# Reshaping a minibinder for a Desulfoferula mesophilus electron transporter

Target, an electron transporter from Desulfoferula mesophilus: MRMPKRLYVDFHRCTGCGLCVDVCSLRNAGIASPDNSNVLIHRDEAAGIFQPLVCLQCDAHPCVEACPQEAIQLDSAMAIYKVDPKLCIACGICQDECIYLGIKVGDAVARKCDLCSGEPICASVCLPGAIQFRDSDLTEMNAAFGKRAAEIKGMRKQADD

Starting binder, 63 residues: DEDDEYGYYEVYKKLYKFVKNFFKDDENDNDKSKKFQIFYKMVRRLFRKYYRYRDRRFYRFER

In silico complex, binder last:
């Protein structure tokens, strides 16, 4: 049985260069804008810590369970969950439920990484190795990502208050 | 050290191919200019250490 590849994110390696954001946006929309990227970088400039935030196609998929329109559907050929834009109402529930802060909801639709149809450009250009595309047995590393994402979510709430 | 040097070159080549394949070669001068500008922006991000060093000096004492 062949193990499907997934994105692996080691945020300690991230330099904050933003190349992954630009290539993802170019692929998605033909322009270099964070609004069109499935990956964004949380920047703690004071601490010098940078976190790529992107959907990991995790096993738990709380976004799927939470979607009131059942818009996040399995693509059986790729074994990943994708947003159906015909069903999505941009309500933001999946964004709130994602433990990796990996889903972005715009005005019209949620954006969720689809692995570039099997060749994720962000991983291929990430020289420090902060984003890699490798075999799917990454559960322990995803836990570290999730812990960091929860810390970031807490920081954002305090800043709003 | 030598791996870092080869790594930068390998990523540079991937970026060149990616940008080239995104813009079809139809011999239009405007497309060539857009392709070059996007490629240059991405190469600049590849070497972000240089730009990040400048940013640190500006913002280090404001926080």
């Amino acid at each position: 049985m062949r193990m499907p590849k997934r994105l692996y994110v080691d945020f300690h390696r991230c330099t904050g260069c933003g190349l992954c954001v630009d290539v993802c946006s170019l692929r998605n929309a033909g322009i270099a804008s964070p609004d069109n990227s499935n990956v964004l970088i949380h920047r703690d400039e004071a601490a010098g810590i940078f976190q790529p935030l992107v959907c990991l196609q995790c096993d738990a998929h709380p976004c799927v369970e939470a979607c009131p329109q059942e818009a996040i559907q399995l693509d059986s050929a790729m074994a990943i969950y994708k947003v159906d834009p015909k069903l999505c109402i941009a309500c933001g529930i999946c964004q709130d439920e994602c433990i990796y802060l990996g889903i972005k909801v715009g005005d019209a639709v949620a954006r969720k990484c689809d692995l570039c149809s099997g060749e994720p450009i962000c991983a291929s250009v990430c020289l420090p190795g902060a984003i890699q595309f490798r075999d799917s047995d990454l559960t322990e590393m995803n836990a570290a990502f999730g812990k960091r994402a929860a810390e970031i979510k807490g920081m954002r709430k305090q800043a709003d208050d | 050290d030598e791996d870092d040097e080869y790594g930068y070159y390998e990523v540079y080549k991937k970026l060149y191919k990616f940008v080239k394949n995104f813009f079809k070669d139809d011999e239009n001068d405007n497309d060539k200019s857009k392709k070059f500008q996007i490629f240059y922006k991405m190469v600049r991000r590849l070497f972000r250490k240089y730009y990040r060093y400048r940013d640190r000096r500006f913002y280090r004492f404001e926080r």

The target site combines hydrophobic residues (L19, V23, L26, I121, V125 and L127), the acidic D22 and a loop running from C14 to G18. The binder faces it with two helices. All structures and outcomes here come from prediction, and none from measurement. Swaps are always in the binder, and target residues are marked as such.

## G7F

Problem: G7, in helix 1, only grazes target L127. What does a phenylalanine do here?

Solution: The mutant comes out behind the starting design in the prediction. It has no reliable placement on the target, possibly because the ring lacks room.

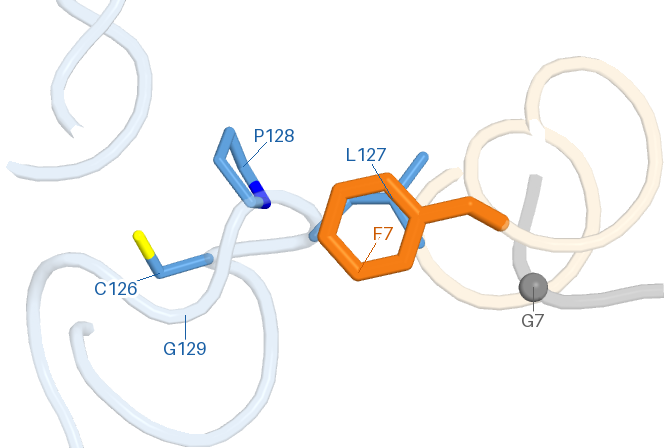
G7F overlaid on the earlier pose near target C126, L127 and P128, with the old side chain gray, the new one orange and target residues blue. The close-ups each come from a single predicted structure, whose polar contacts are dashed; the description keeps to bonds found in a majority of the models.

## G7V

Problem: How does valine, smaller than phenylalanine, fare in place of G7 beside target L127?

Solution: This swap is also predicted to be deleterious, and the pose is again uncertain. Together, the two mutants suggest that hydrophobic bulk fits poorly here, so G7 stays.

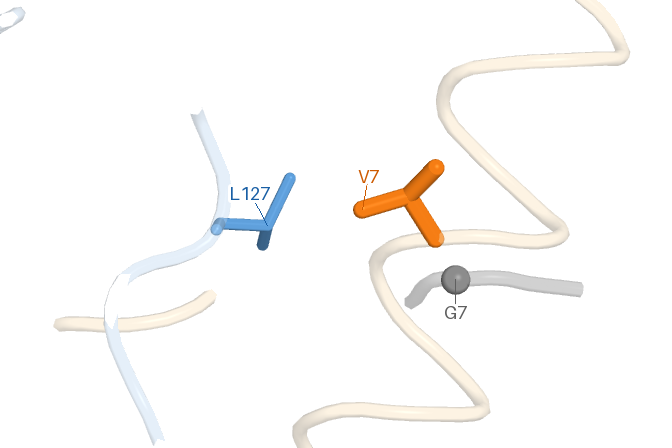
G7V beside target L127.

## K14R and K49Q

Problem: K14 rests against target S124 and hydrogen-bonds to its backbone, while K49, in helix 2, has no lasting contact. What follows from arginine at 14 and glutamine at 49?

Solution: The pair comes out ahead in the prediction, giving a new best design so far. R14 keeps the lysine's contacts. Q49 lies against target C17, L127 and P128 and hydrogen-bonds to the backbone of target V125 and L127. Binder Y50, R52 and Y53 gain contacts, while Y8 loses its own. The glutamine's amide plausibly anchors helix 2, though neither swap is tested alone.

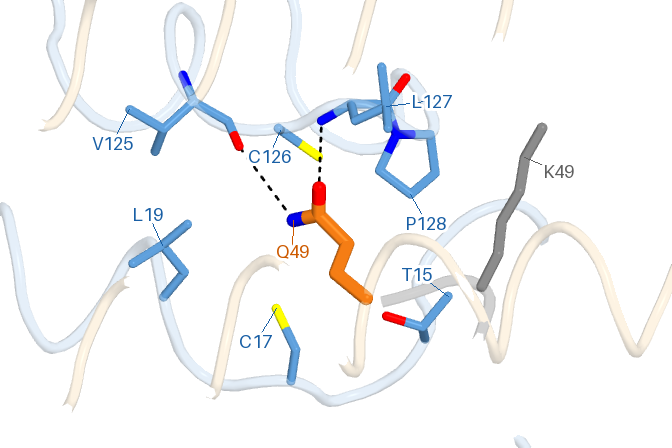
K49Q near target C17, V125, L127 and P128, with the old binder overlaid on the new pose.

## L15G and K41R

Problem: L15 touches target L19, and K41 forms a salt bridge with target D22. What if they become glycine and arginine?

Solution: In the prediction, this mutant falls far behind, with no dependable pose. Arginine preserves the charge, so suspicion falls on glycine, which removes a hydrophobic contact and tends to loosen helices.

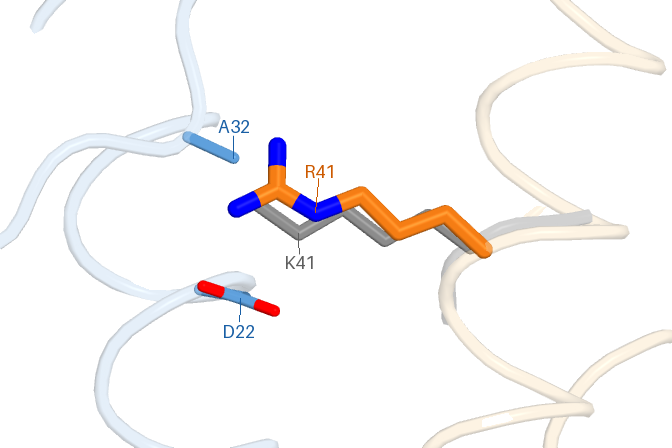
K41R with target D22 and A32.

## V11F and F18V

Problem: V11 meets target V125 and L127, while F18 covers target V23, L26, R27 and I121. What happens when the two trade side chains?

Solution: The exchange is predicted to be strongly deleterious, and no trustworthy pose emerges. The ring may crowd position 11, valine may underfill position 18, or both.

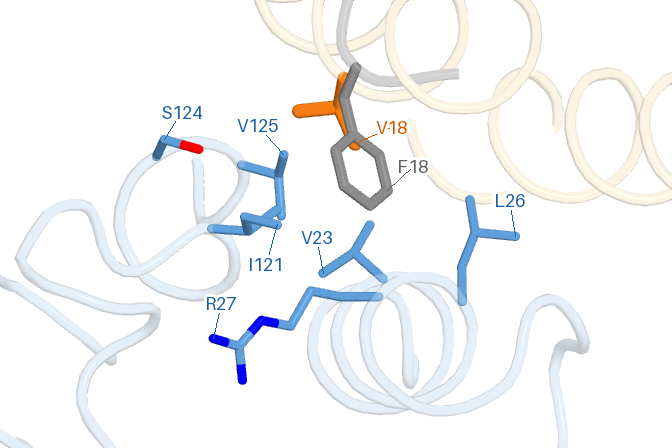
F18V among target V23, L26, R27 and I121.

## R48I

Problem: R48, in helix 2, makes no consistent contact with the target. Does isoleucine change anything?

Solution: The mutant comes out far ahead in the prediction and becomes the best design so far. I48 settles against target C17, while binder Y50 loses its contact with target L127. A nonpolar side chain probably suits the cysteine's surroundings better than a charged one.

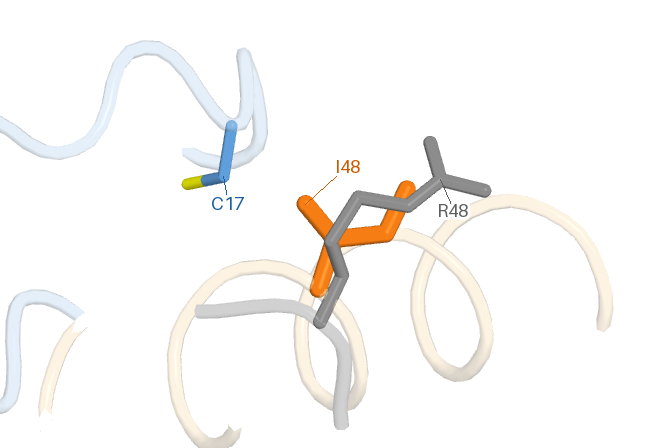
R48I beside target C17.

## I38V

Problem: I38 leans on target L26. What is the effect of valine, one carbon smaller?

Solution: The swap is predicted to be neutral and is not kept. V38 still reaches target L26, so the extra carbon seems dispensable. Elsewhere, binder L15 gains target V125 and binder V11 loses target L127.

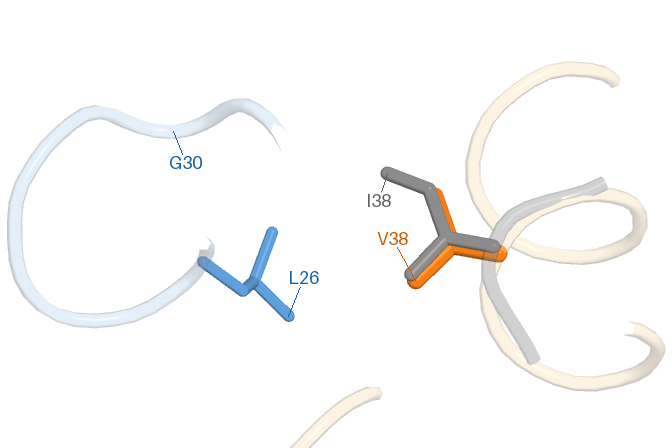
I38V with target L26 and G30.

## L46E and Q49L

Problem: L46 touches target L19, and Q49 sits against target C17 and C126 to P128, making its backbone hydrogen bonds. How do glutamate at 46 and leucine at 49 perform?

Solution: They come out far behind in the prediction, and the binder cannot be placed with confidence. Glutamate puts a charge beside a hydrophobic residue, and leucine's side chain cannot hydrogen-bond. Either could be responsible.

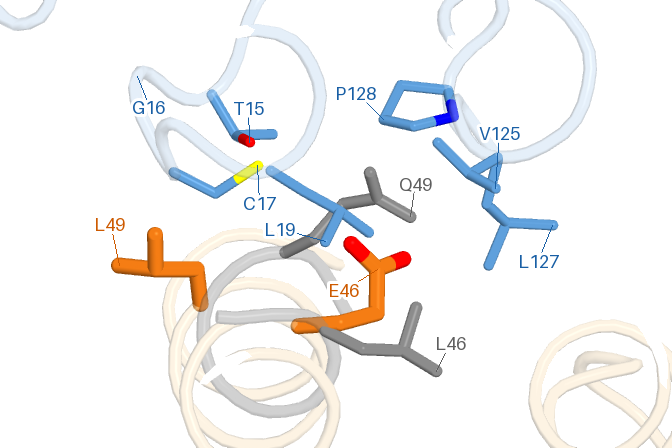
L46E and Q49L overlaid on the earlier pose near target C17, L19, V125 and L127.

## L15G and F22Y

Problem: L15 contacts target L19, and F22 contacts target L26 and G30. What comes of pairing glycine at 15 with tyrosine at 22?

Solution: The predicted effect is strongly deleterious, leaving no reliable pose. Both mutants containing L15G fare badly, which points toward the glycine without clearing the tyrosine's added hydroxyl.

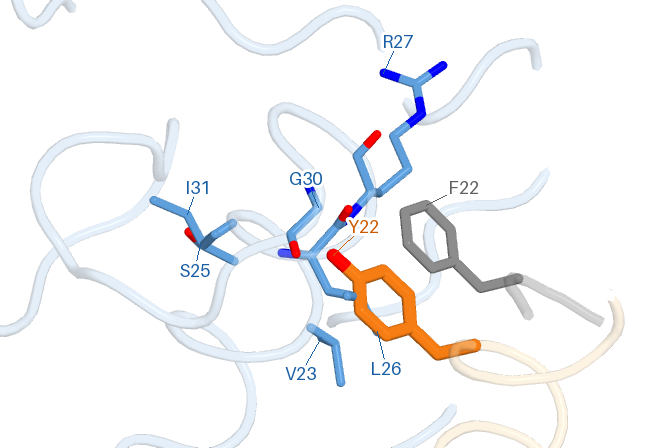
F22Y overlaid on the earlier pose near target L26, R27 and G30.

## S33R and K35F

Problem: Neither S33 nor K35, both in helix 2, steadily touches the target. Do arginine at 33 and phenylalanine at 35 matter?

Solution: The pair is predicted to be beneficial, and both swaps join the best design so far. Neither new residue holds a target contact. Binder L15 gains target V125, binder V19 gains target L26, and binder F22 moves from target G30 to R27. The effect may be indirect; the contacts do not explain how it arises.

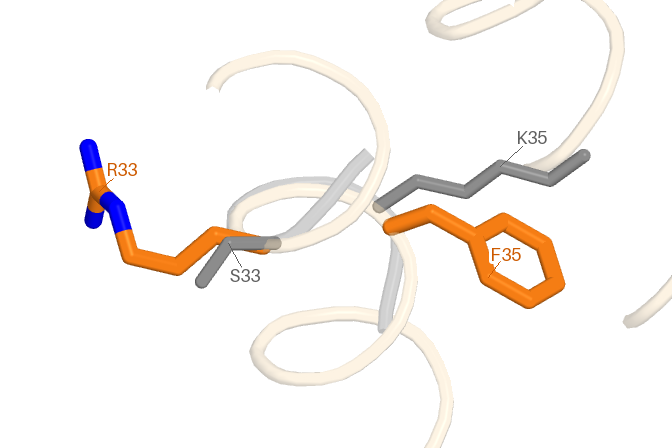
S33R and K35F, with no target residue close enough to draw.

## F22V

Problem: F22 now lies against target L26 and R27. What happens with valine instead?

Solution: The mutant comes out level in the prediction, so F22 stays. V22 keeps only the contact with target L26, suggesting that a small hydrophobic group is enough here.

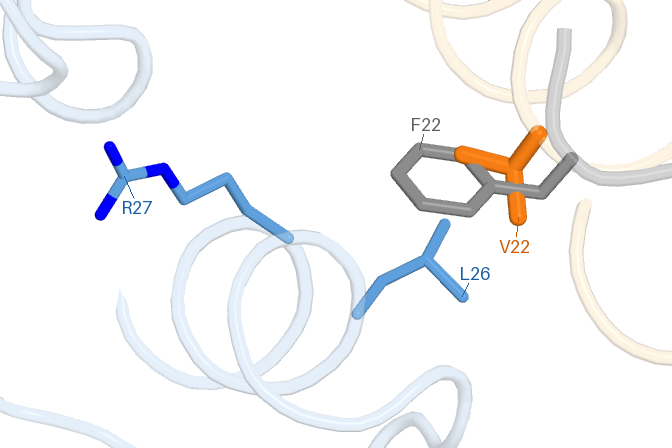
F22V with target L26 and R27.

## I38T

Problem: How does the contact between I38 and target L26 respond to the more polar threonine?

Solution: The prediction is neutral, and I38 is retained. T38 still touches target L26, although binder V19 no longer does. Threonine branches like isoleucine and valine, so shape may be what this position needs.

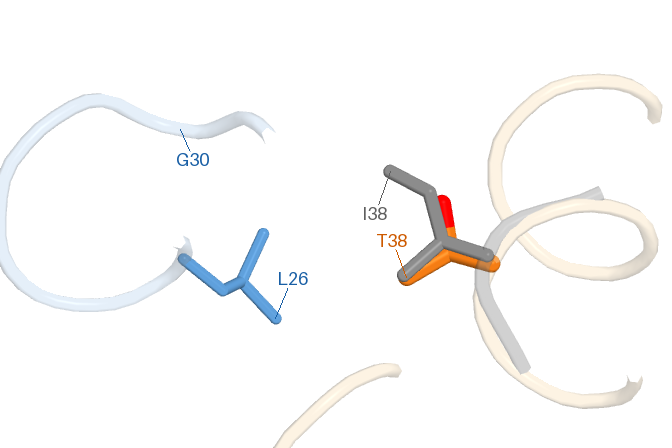
I38T with target L26 and G30.

## L15F and R45L

Problem: L15 touches target L19 and V125. R45 lies along target G18 and L19, forms a salt bridge with target D22 and hydrogen-bonds to the backbone of target C17. What do phenylalanine at 15 and leucine at 45 bring?

Solution: This mutant lands far behind in the prediction. L45 touches target L19 and D22 but makes neither polar interaction, and F15 merely brushes target L19, V23 and V125. Lost polar bonds and a poorly fitting ring may both contribute.

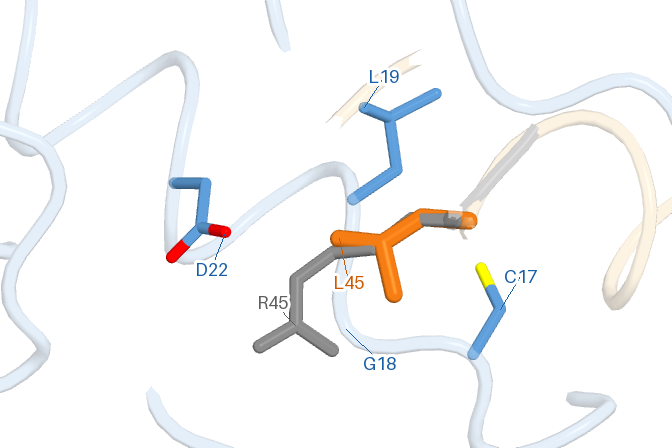
R45L with target C17, G18, L19 and D22.

## F18L and K41R

Problem: F18 covers target V23, L26, R27 and I121, while K41 pairs with target D22 and hydrogen-bonds to the backbone of target A32. How do leucine at 18 and arginine at 41 compare?

Solution: Together they are predicted to be neutral and are not carried forward. Both reproduce the old contacts, probably because each preserves its position's chemistry, though binder L15 loses target V125 and binder I38 loses target L26.

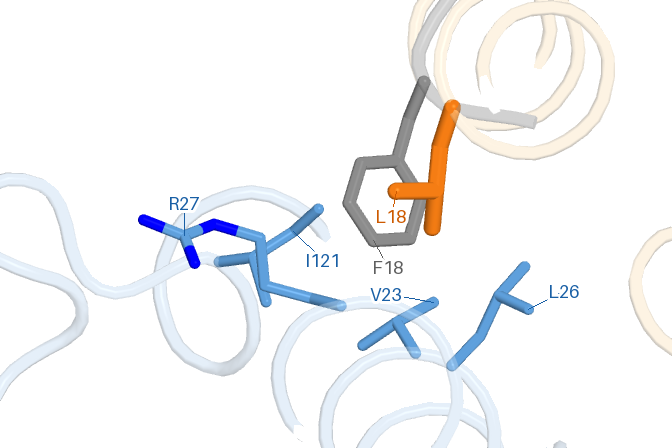
F18L among target V23, L26, R27 and I121.

## G7Q and K41R

Problem: G7 skims target L127, and K41 engages target D22 and A32. What results from glutamine at 7 with arginine at 41?

Solution: The mutant comes out about even in the prediction, leaving the best design so far unchanged. R41 keeps both interactions, and Q7 hardly reaches target L127. Position 7 can therefore hold a larger residue, perhaps when it is flexible and polar.

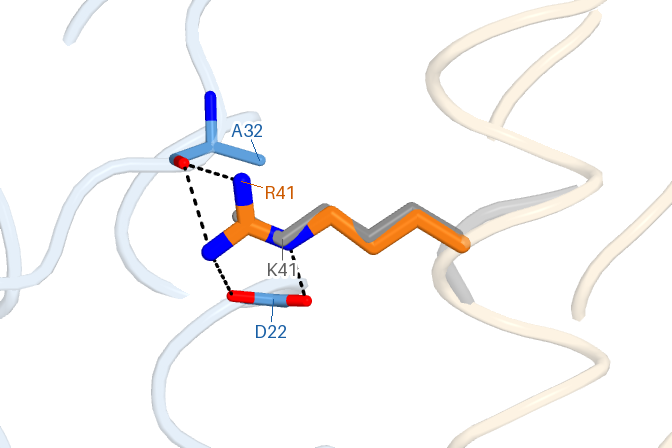
K41R beside target D22 and A32.

## R45W and Q49N

Problem: R45 bonds with target D22 and the C17 backbone, and Q49 with the backbone of target V125 and L127. What if they become tryptophan and asparagine?

Solution: These swaps are predicted to be strongly deleterious. W45 touches only target C17, while N49 touches that cysteine and hydrogen-bonds to target T15. Neighboring contacts also shift. Tryptophan lacks the charge for a salt bridge, and asparagine may be too short to reach glutamine's partners.

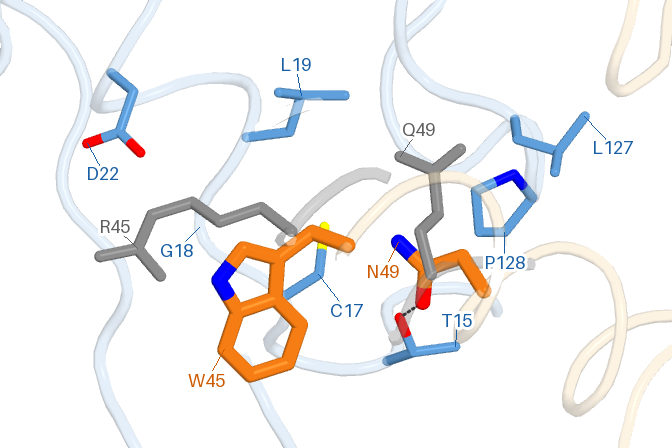
R45W and Q49N near target T15, C17, D22 and L127.

## Y8F and F18R

Problem: Y8 has only a glancing contact with target L127, and F18 sits on target V23, L26, R27 and I121. How do phenylalanine at 8 and arginine at 18 fare?

Solution: The mutant comes out far behind in the prediction and adopts a different pose. R18 hydrogen-bonds to the backbone of target S124 and touches target L127, while F8 has no lasting contact. A charge probably suits the hydrophobic patch poorly, although Y8F may contribute.

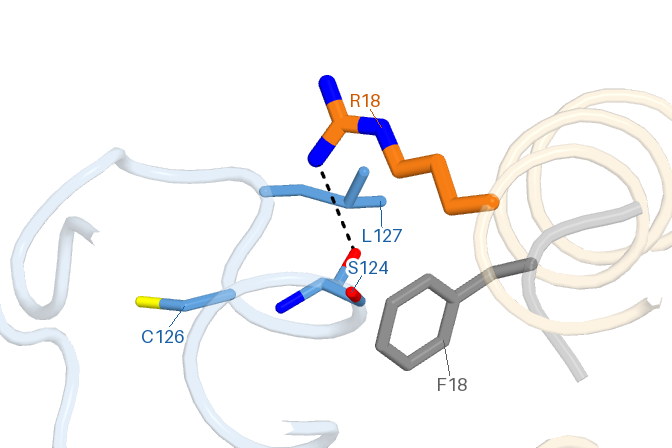
F18R near target S124, C126 and L127, with the old binder overlaid on the new pose.

## The final design

The best design overall carries K14R, S33R, K35F, R48I and K49Q. It comes out far ahead of the start in the prediction, with a confidently modelled interface.

Final binder: DEDDEYGYYEVYKRLYKFVKNFFKDDENDNDKRKFFQIFYKMVRRLFIQYYRYRDRRFYRFER

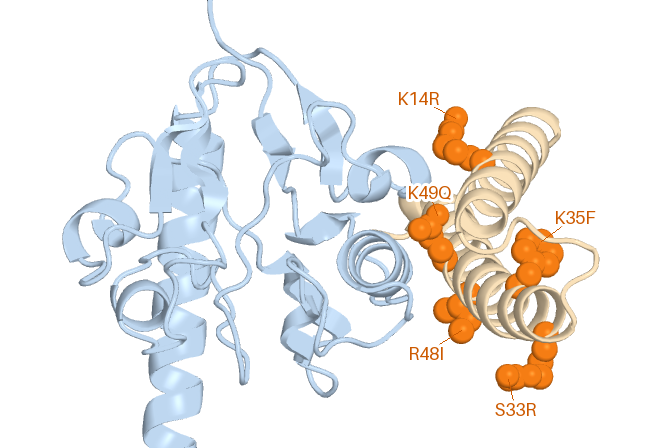
The final complex, with the target pale blue, the binder pale orange and side chains that differ from the start as orange spheres.

## What this target wants

The predictions favor a hydrophobic face, with binder V11, L15, F18, M42 and L46 covering target L19, V23, L26, I121, V125 and L127. Leucine appears acceptable at 18. Nearby, position 22 tolerates valine, and 38 tolerates valine or threonine.

They also favor long polar side chains around that face. Binder R45 and either lysine or arginine at 41 pair with target D22, while binder R14, Q49, R52 and R56 hydrogen-bond to the target backbone. Isoleucine at 48 gives the clearest gain from a single swap, although its contact with target C17 is not a steady feature of the final model. Binder R33 and F35 are favored as a pair, without lasting target contacts.

The predictions disfavor phenylalanine or valine at 7. On the less direct evidence of paired swaps, they also argue against phenylalanine at 11 or 15, glycine at 15, valine at 18, a charge at 18 or 46, and giving up the polar bonds of binder R45 and Q49.